Q: The target is a nucleotidyltransferase from Alphaproteobacteria.

Target sequence: MEKIFWKDSFLALGQAIQRLHEVIERSKVDKNDYVLDASVKRFEFVIELFWKTLKKILKHEKIESNTPKDVLSKAFQFSLIDDEKMWLGMLDDRNNTSHVYKYEDAKQVFENIKLYLPILEKTYNKLEKKYFG

Starting binder: DSLEEIRKYIELKIEQVDYYIQLLELDLKDDDDDFSDEEKEEMKRMIKKYEEEREELKKLLKEVEEEMKKQ

In silico complex, binder last:
Amino acid sequence: MEKIFWKDSFLALGQAIQRLHEVIERSKVDKNDYVLDASVKRFEFVIELFWKTLKKILKHEKIESNTPKDVLSKAFQFSLIDDEKMWLGMLDDRNNTSHVYKYEDAKQVFENIKLYLPILEKTYNKLEKKYFG
Amino acid sequence: DSLEEIRKYIELKIEQVDYYIQLLELDLKDDDDDFSDEEKEEMKRMIKKYEEEREELKKLLKEVEEEMKKQ
Repeated sequence: MEKIFWKDSFLALGQAIQRLHEVIERSKVDKNDYVLDASVKRFEFVIELFWKTLKKILKHEKIESNTPKDVLSKAFQFSLIDDEKMWLGMLDDRNNTSHVYKYEDAKQVFENIKLYLPILEKTYNKLEKKYFG
Repeated sequence: DSLEEIRKYIELKIEQVDYYIQLLELDLKDDDDDFSDEEKEEMKRMIKKYEEEREELKKLLKEVEEEMKKQ
């Protein structure tokens, strides 16, 4: 590999996704406010790290990108992610959690995270196979 | 109960501070010419600020845990 400068970011992303997976599994048996809050915070971190990692991958492929939305659009066009609308929805939910401290809003994001997690895991595995496989 | 909730809140704050530090460190380590020297110095200052906050939170966590032992 000529340039692996994004490898550390990709490994950190995998660990972040695993931590999100763990708290979602915990929520199935022990659902309380702490688990809800931890799920939302881990999701925020996963989404932030995912789009930053995608930006680095695109740059490796000689594709410049700027905003998170721009990164996700170009990542879709380059086939790094599937379903652009779903990923933009994840980004919107992450942005909302950063500015909203109400319990009901966090609860709605938590329900969405359960739908997002399989997609995050599938995409991570696809990228791992493509670049490290 | 109340001390346990405070402990959990502190632990969650530490986790979030750790995430911010990790994001900044990854950006500094994976330097791809997108950051000026001035921007990199600001990122280093932010890391130091978060590290200080983390140490204060760890001190508070230790105090709460010691108080819980008295119960």

A: All the structures and changes in binding discussed here are computed, and none is measured.

Q: What does swapping the binder's Leu26 to Tyr do?

A: It gives a predicted loss. Leucine rests against the target's Asp8 and Ser9. Tyrosine keeps Ser9 but leaves Asp8 and reaches toward Leu49, Lys52 and Lys56. The ring touches more of the target, yet apparently fits less well, so the starting design stays as the parent for the next step.

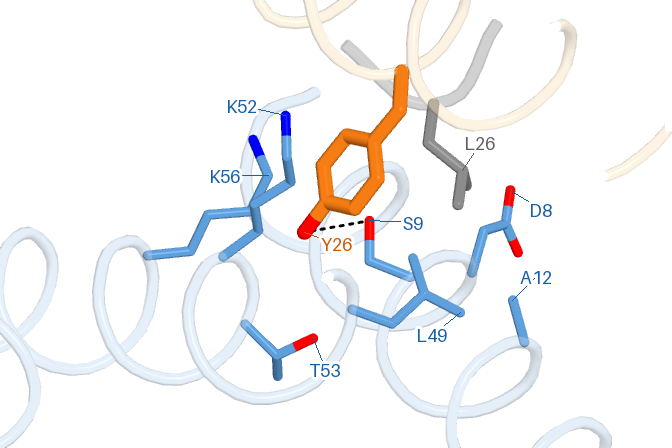
Leu26 to Tyr near the target's Asp8, Ser9, Leu49, Lys52 and Lys56, with the old side chain gray, the new one orange and target residues blue. Each close-up shows one of several predicted models, with close polar atoms joined by dashes; the text follows the consensus of the predictions, so the two can differ.

Q: And Asp30 to Glu in the binder?

A: Predicted affinity increases, and this becomes the parent. Aspartate already touches the target's Phe5 and forms a salt bridge with Lys56. Glutamate keeps both, adds contact with Trp6, and hydrogen bonds to Ser9 and the backbone of Asp8 and Ser9. The extra methylene probably brings those partners within reach, outweighing the nearby negative charge of Asp8. The binder's Asp27 and Asp31 also gain salt bridges, to target Lys56 and Lys59 respectively.

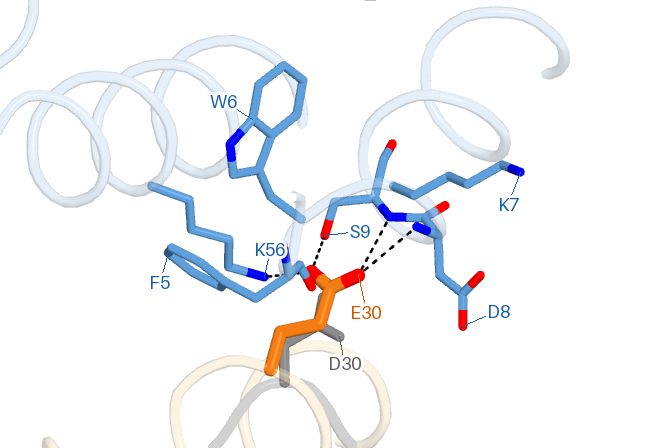
Asp30 to Glu, with the target's Phe5, Trp6, Asp8, Ser9 and Lys56.

Q: With Glu30 in place, what about Lys29 to Asn?

A: Predicted binding is about the same, so the parent keeps lysine. Asparagine gives up the salt bridge to the target's Asp8 and finds no lasting partner, while neighbouring contacts rearrange. That bridge seems dispensable.

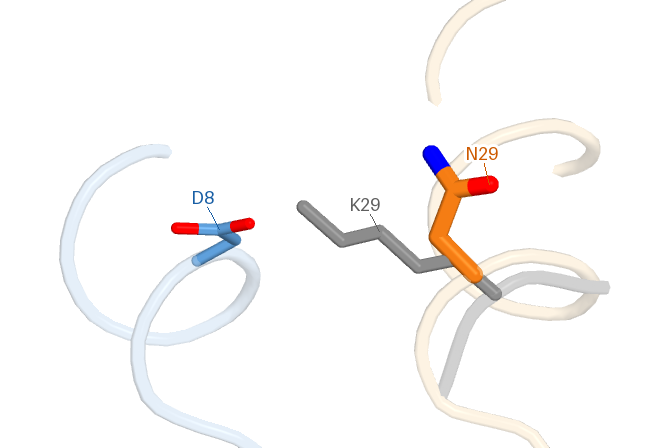
Lys29 to Asn beside the target's Asp8.

Q: How does the binder fare with Leu26 to Ala?

A: It is predicted to bind much worse. Alanine only grazes the target's Ser9 and Lys56, so leucine's fit against Asp8 and Ser9 is gone. Farther along the helix, binder Leu12 loses target Asp37, and binder Tyr19 loses Arg42. Leucine's bulk may help seat the whole helix.

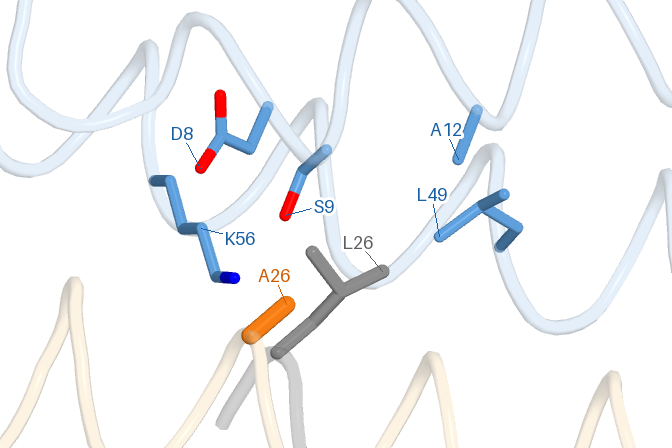
Leu26 to Ala, with the target's Asp8, Ser9 and Lys56.

Q: What happens when the binder's Tyr19 goes to Asn?

A: The modelled interface improves, and Asn19 joins Glu30 in the parent. Tyrosine lies against the target's Arg42 and Phe45, whereas asparagine touches only Phe45. Elsewhere, the binder's Tyr9 gains contact with target Tyr34. A smaller, polar residue may let the helix settle better, though the local contacts alone do not explain the result.

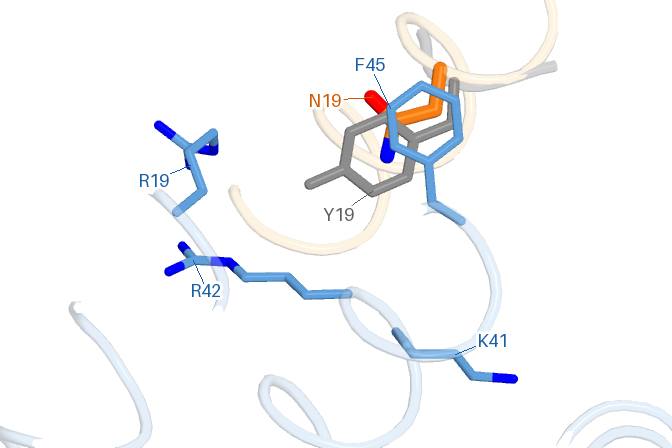
Tyr19 to Asn near the target's Arg42 and Phe45.

Q: What comes of changing the binder's Lys8 to Phe?

A: There is no real predicted change, and lysine stays. Both side chains lean on the target's Tyr34, and pairing one aromatic ring with another brings no evident advantage.

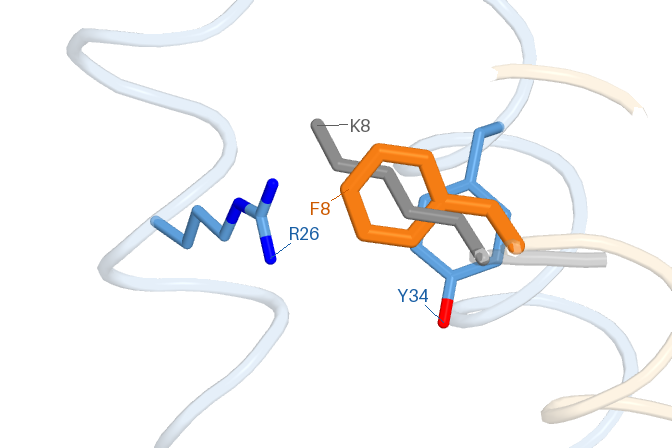
Lys8 to Phe, with the target's Arg26 and Tyr34.

Q: And the binder's Asn19 to Phe?

A: Predicted affinity decreases. Phenylalanine meets the target's Phe45 just as asparagine does, and gains no other partner. Since tyrosine also trails asparagine, a ring seems a poorer match for this spot.

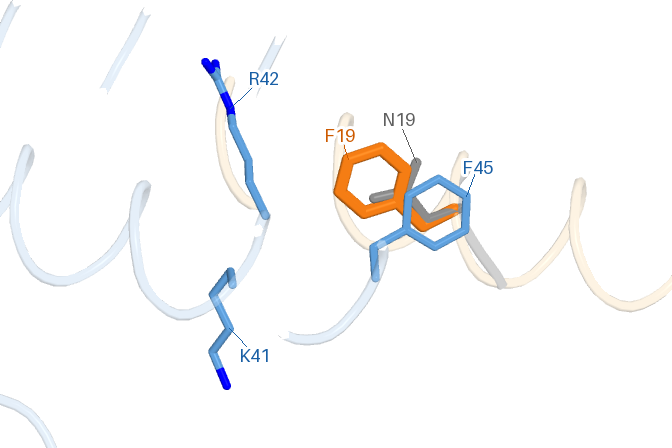
Asn19 to Phe near the target's Lys41, Arg42 and Phe45.

Q: How does Lys8 to Leu in the binder compare with the parent?

A: Predicted affinity is essentially unchanged, so the swap is not kept. Leucine preserves the contact with target Tyr34. Lysine's hydrocarbon stem probably supplies that contact as well as leucine or phenylalanine can.

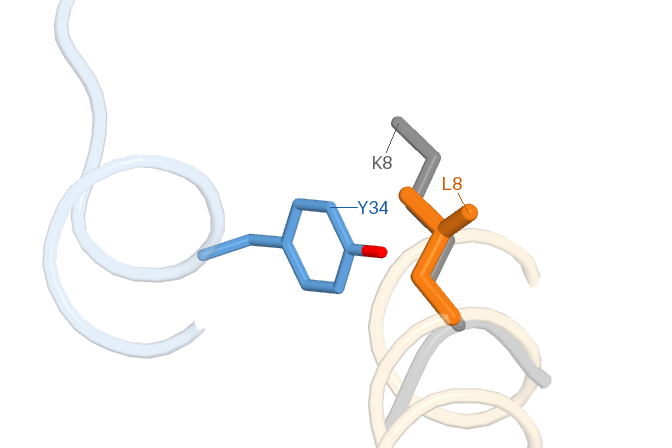
Lys8 to Leu beside the target's Tyr34.

Q: What does the binder's Glu30 to Trp do?

A: The modelled interface deteriorates sharply. Tryptophan still touches the target's Phe5 and Lys56, and hydrogen bonds to the Phe5 backbone. However, it loses the Lys56 salt bridge, the Trp6 contact and the hydrogen bonds to Asp8 and Ser9. A large neutral ring appears unable to replace the carboxylate.

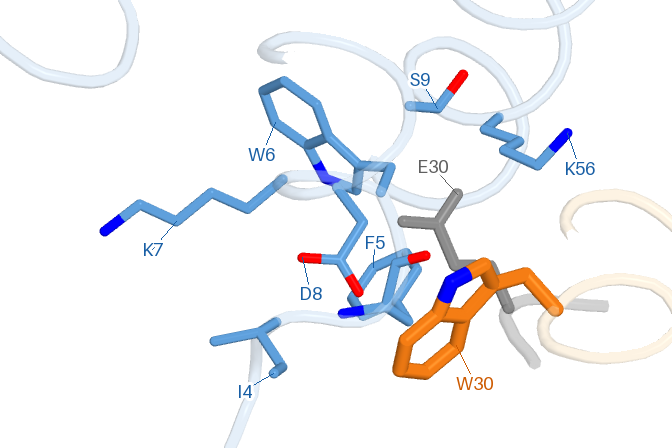
Glu30 to Trp among the target's Phe5, Trp6, Asp8, Ser9 and Lys56.

Q: And Glu30 to His?

A: That is a predicted loss. Histidine makes the same target contacts as tryptophan and forfeits the same glutamate interactions. The binder's Asp31 and Asp33 also lose their salt bridges to target Lys59. A smaller polar ring falls short too, suggesting that bulk is not the only problem.

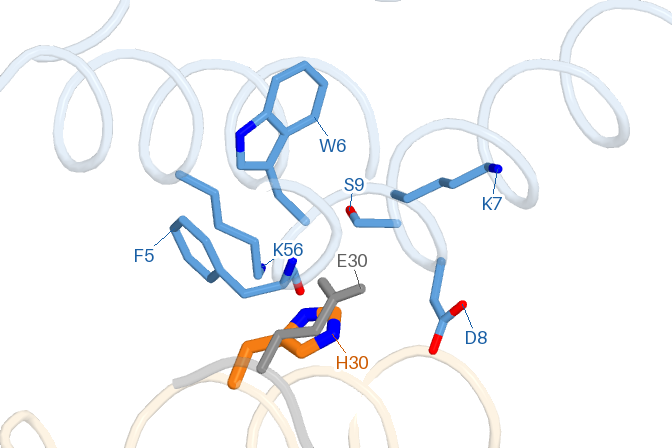
Glu30 to His, with the target's Phe5, Asp8, Ser9 and Lys56.

Q: What about the binder's Glu15 to Asn?

A: The design is predicted to bind worse. Glutamate forms salt bridges with the target's Arg19 and Arg42. Asparagine, shorter and neutral, merely brushes Arg19, probably lacking both the reach and the charge to hold the two arginines.

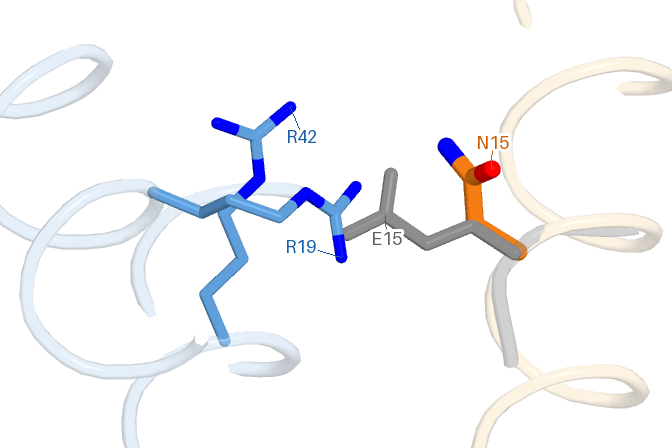
Glu15 to Asn facing the target's Arg19 and Arg42.

Q: How does Leu26 to Tyr fare now that the parent has Glu30 and Asn19?

A: The predicted loss is large. This time tyrosine keeps the target's Asp8 and Ser9 and adds Ala12 and Leu49. But binder Glu30 loses its hydrogen bonds to the backbone of Asp8 and Ser9, and binder Asp27 loses its bridge to Lys56. The ring may crowd its neighbours out of position, which could explain why it costs more in this parent.

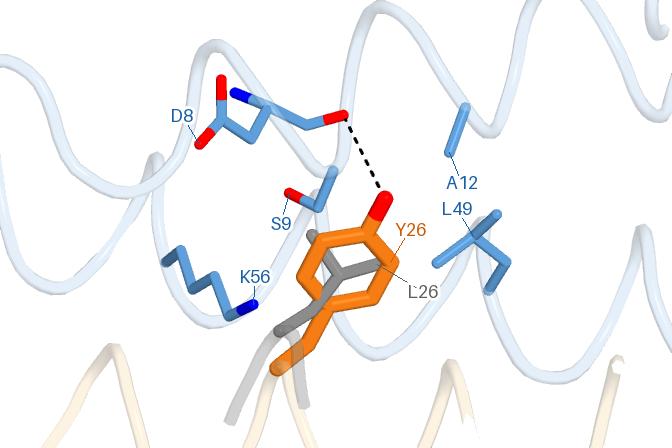
Leu26 to Tyr, with the target's Asp8, Ser9, Ala12 and Leu49.

Q: What follows from Asp27 to Met in the binder?

A: Predicted affinity decreases steeply. Aspartate bridges the target's Lys52 and Lys56, while uncharged methionine hardly reaches Lys52. Distant contacts slip too, including binder Leu23 with target Phe45. The pair of lysines seems to call for an acid.

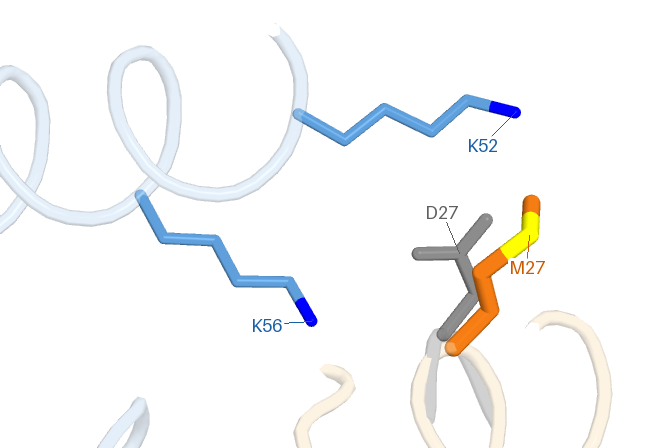
Asp27 to Met near the target's Lys52 and Lys56.

Q: And the binder's Glu30 to Lys?

A: It is predicted to bind far worse. Glutamate's interactions give way to a faint touch on the target's Phe5, and the binder's Asp27 and Asp31 lose their bridges to Lys56 and Lys59. A positive side chain is probably unwelcome near target Lys56, and it cannot accept hydrogen bonds from the backbone.

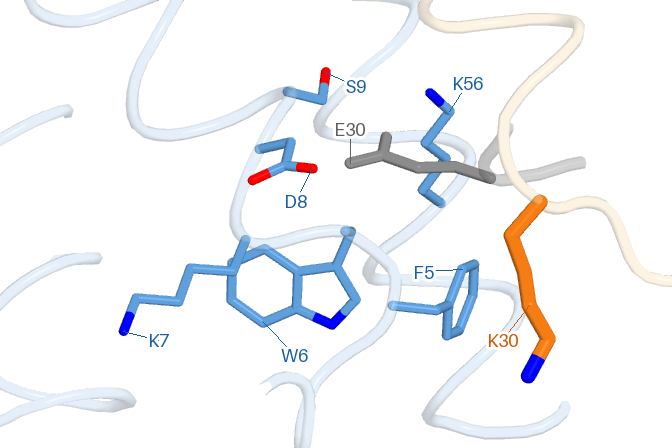
Glu30 to Lys, with the target's Phe5, Asp8, Ser9 and Lys56.

Q: What is the effect of the binder's Asp33 to Asn?

A: The modelled interface deteriorates. The salt bridge to target Lys59 dwindles to a marginal contact. Binder Glu30 takes up a bridge to that lysine, but loses Trp6 and its bond to the Asp8 backbone. Asparagine is nearly the same shape as aspartate, so the missing charge is the likely cause.

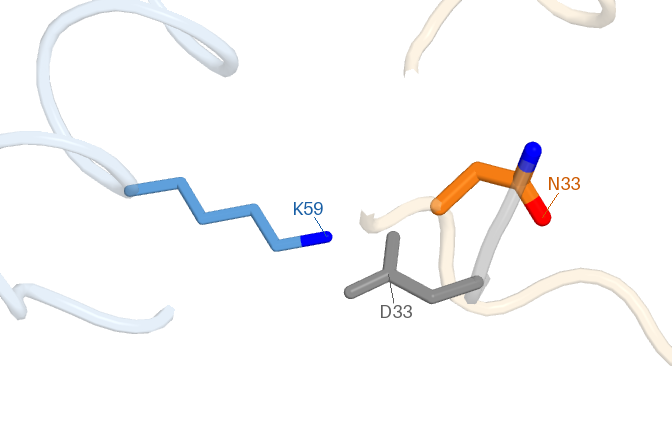
Asp33 to Asn beside the target's Lys59.

Q: How about the binder's Asn19 to Leu?

A: A large predicted loss results. Leucine keeps the contact with target Phe45, while binder Glu15 no longer lies against Arg42. The contacts do not account for so big a drop. Leucine is close to asparagine in size, so polarity may matter here as well as compactness.

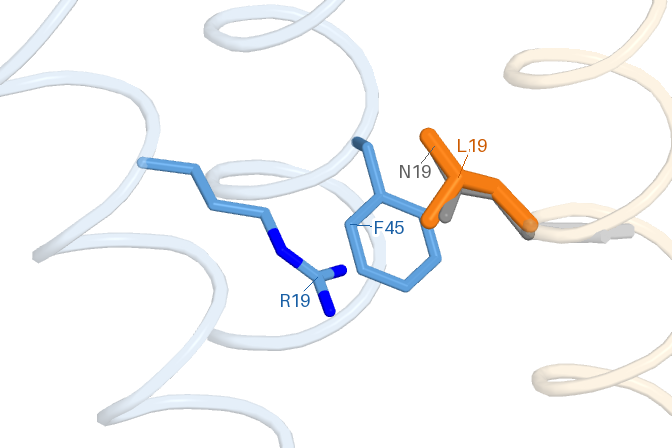
Asn19 to Leu near the target's Arg19 and Phe45.

Q: And Glu15 to Ile in the binder?

A: Predicted affinity decreases greatly. Both salt bridges to the target's arginines vanish, and isoleucine only skims Lys41. Binder Tyr9 also lets go of target Tyr34 and Asp37, and binder Gln16 of Lys41. A branched hydrophobic residue seems even less suited to this charged patch than asparagine.

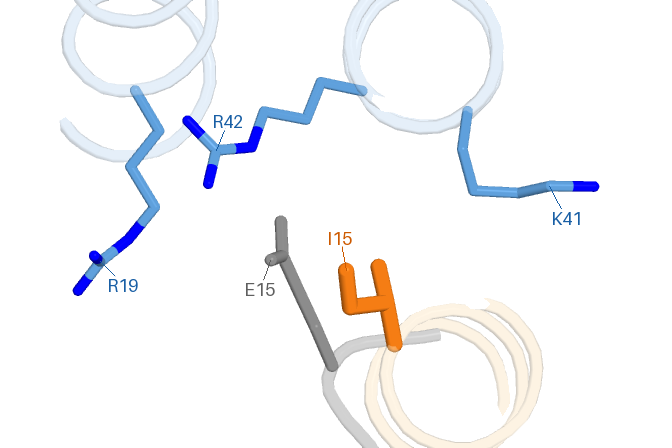
Glu15 to Ile, with the target's Arg19, Lys41 and Arg42.

Q: What does Glu30 to Tyr do to the binder?

A: It brings a predicted loss. Tyrosine touches the target's Phe5, Asp8 and Lys56, and hydrogen bonds to Asp8 and the Phe5 backbone. Still, the Ser9 bonds and the Lys56 bridge are gone, and the binder's Asp27, Asp31 and Asp34 each lose a salt bridge. Like the other rings, it seems a poor substitute for an acid.

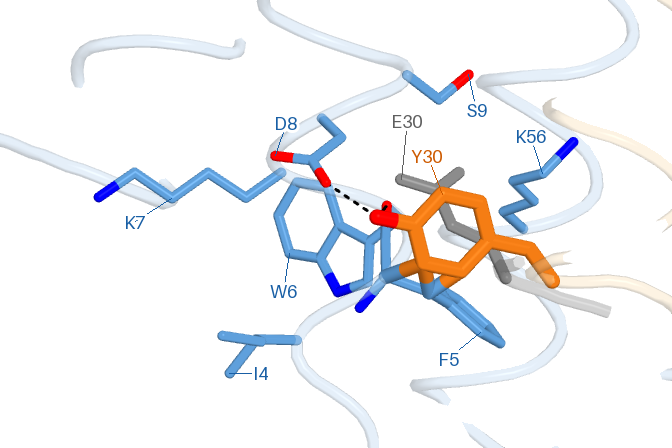
Glu30 to Tyr among the target's Phe5, Asp8, Ser9 and Lys56.

Q: And the binder's Gln16 to Glu?

A: Predicted binding holds about level, so glutamine stays. Glutamate keeps the contact with target Lys41 and adds a salt bridge to it. The cost of stripping water from the charges may cancel the attraction.

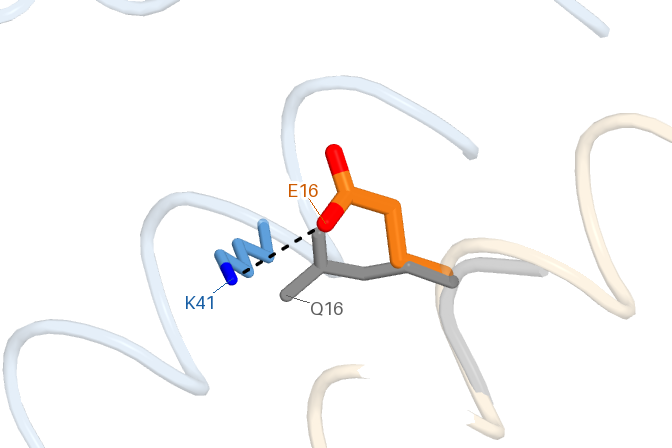
Gln16 to Glu beside the target's Lys41.

Q: Which design comes out best overall?

A: The one carrying Asp30 to Glu and Tyr19 to Asn. It is predicted to bind far better than the start, and its interface is modelled with confidence.

Final binder: DSLEEIRKYIELKIEQVDNYIQLLELDLKEDDDDFSDEEKEEMKRMIKKYEEEREELKKLLKEVEEEMKKQ

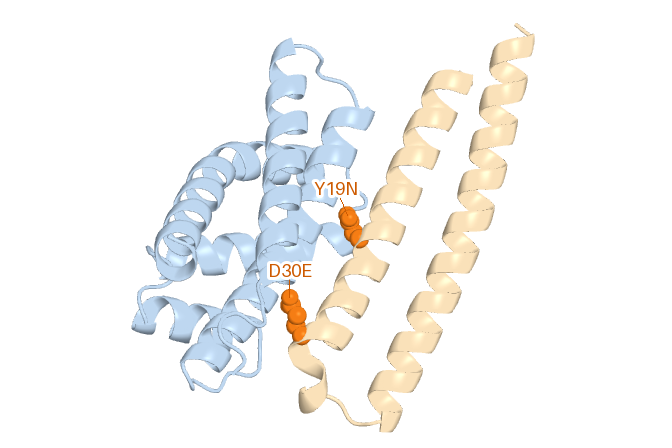
The final complex, with the target pale blue, the binder pale orange and the changed side chains, Asn19 and Glu30, as orange spheres.

Q: So what does this target want from a binder?

A: The predictions favor a helix that presents acids to the target's basic residues: Glu15 to Arg19 and Arg42, Asp27 to Lys52 and Lys56, and Asp33 to Lys59. At binder position 30 they favor glutamate, long enough to pair with target Lys56 while hydrogen bonding to Asp8 and Ser9.

Between the acids, binder position 26 does best with leucine's moderate bulk, and position 19 with a small polar asparagine beside target Phe45. Binder Tyr9, Leu12 and Leu23 also line the interface, though no step tests them. Positions 8, 16 and 29 tolerate the swaps tried without a predicted gain.

The predictions argue against neutralizing the key acids, placing a ring or a positive charge at binder position 30, using alanine or tyrosine at 26, or putting an aromatic or hydrophobic side chain at 19.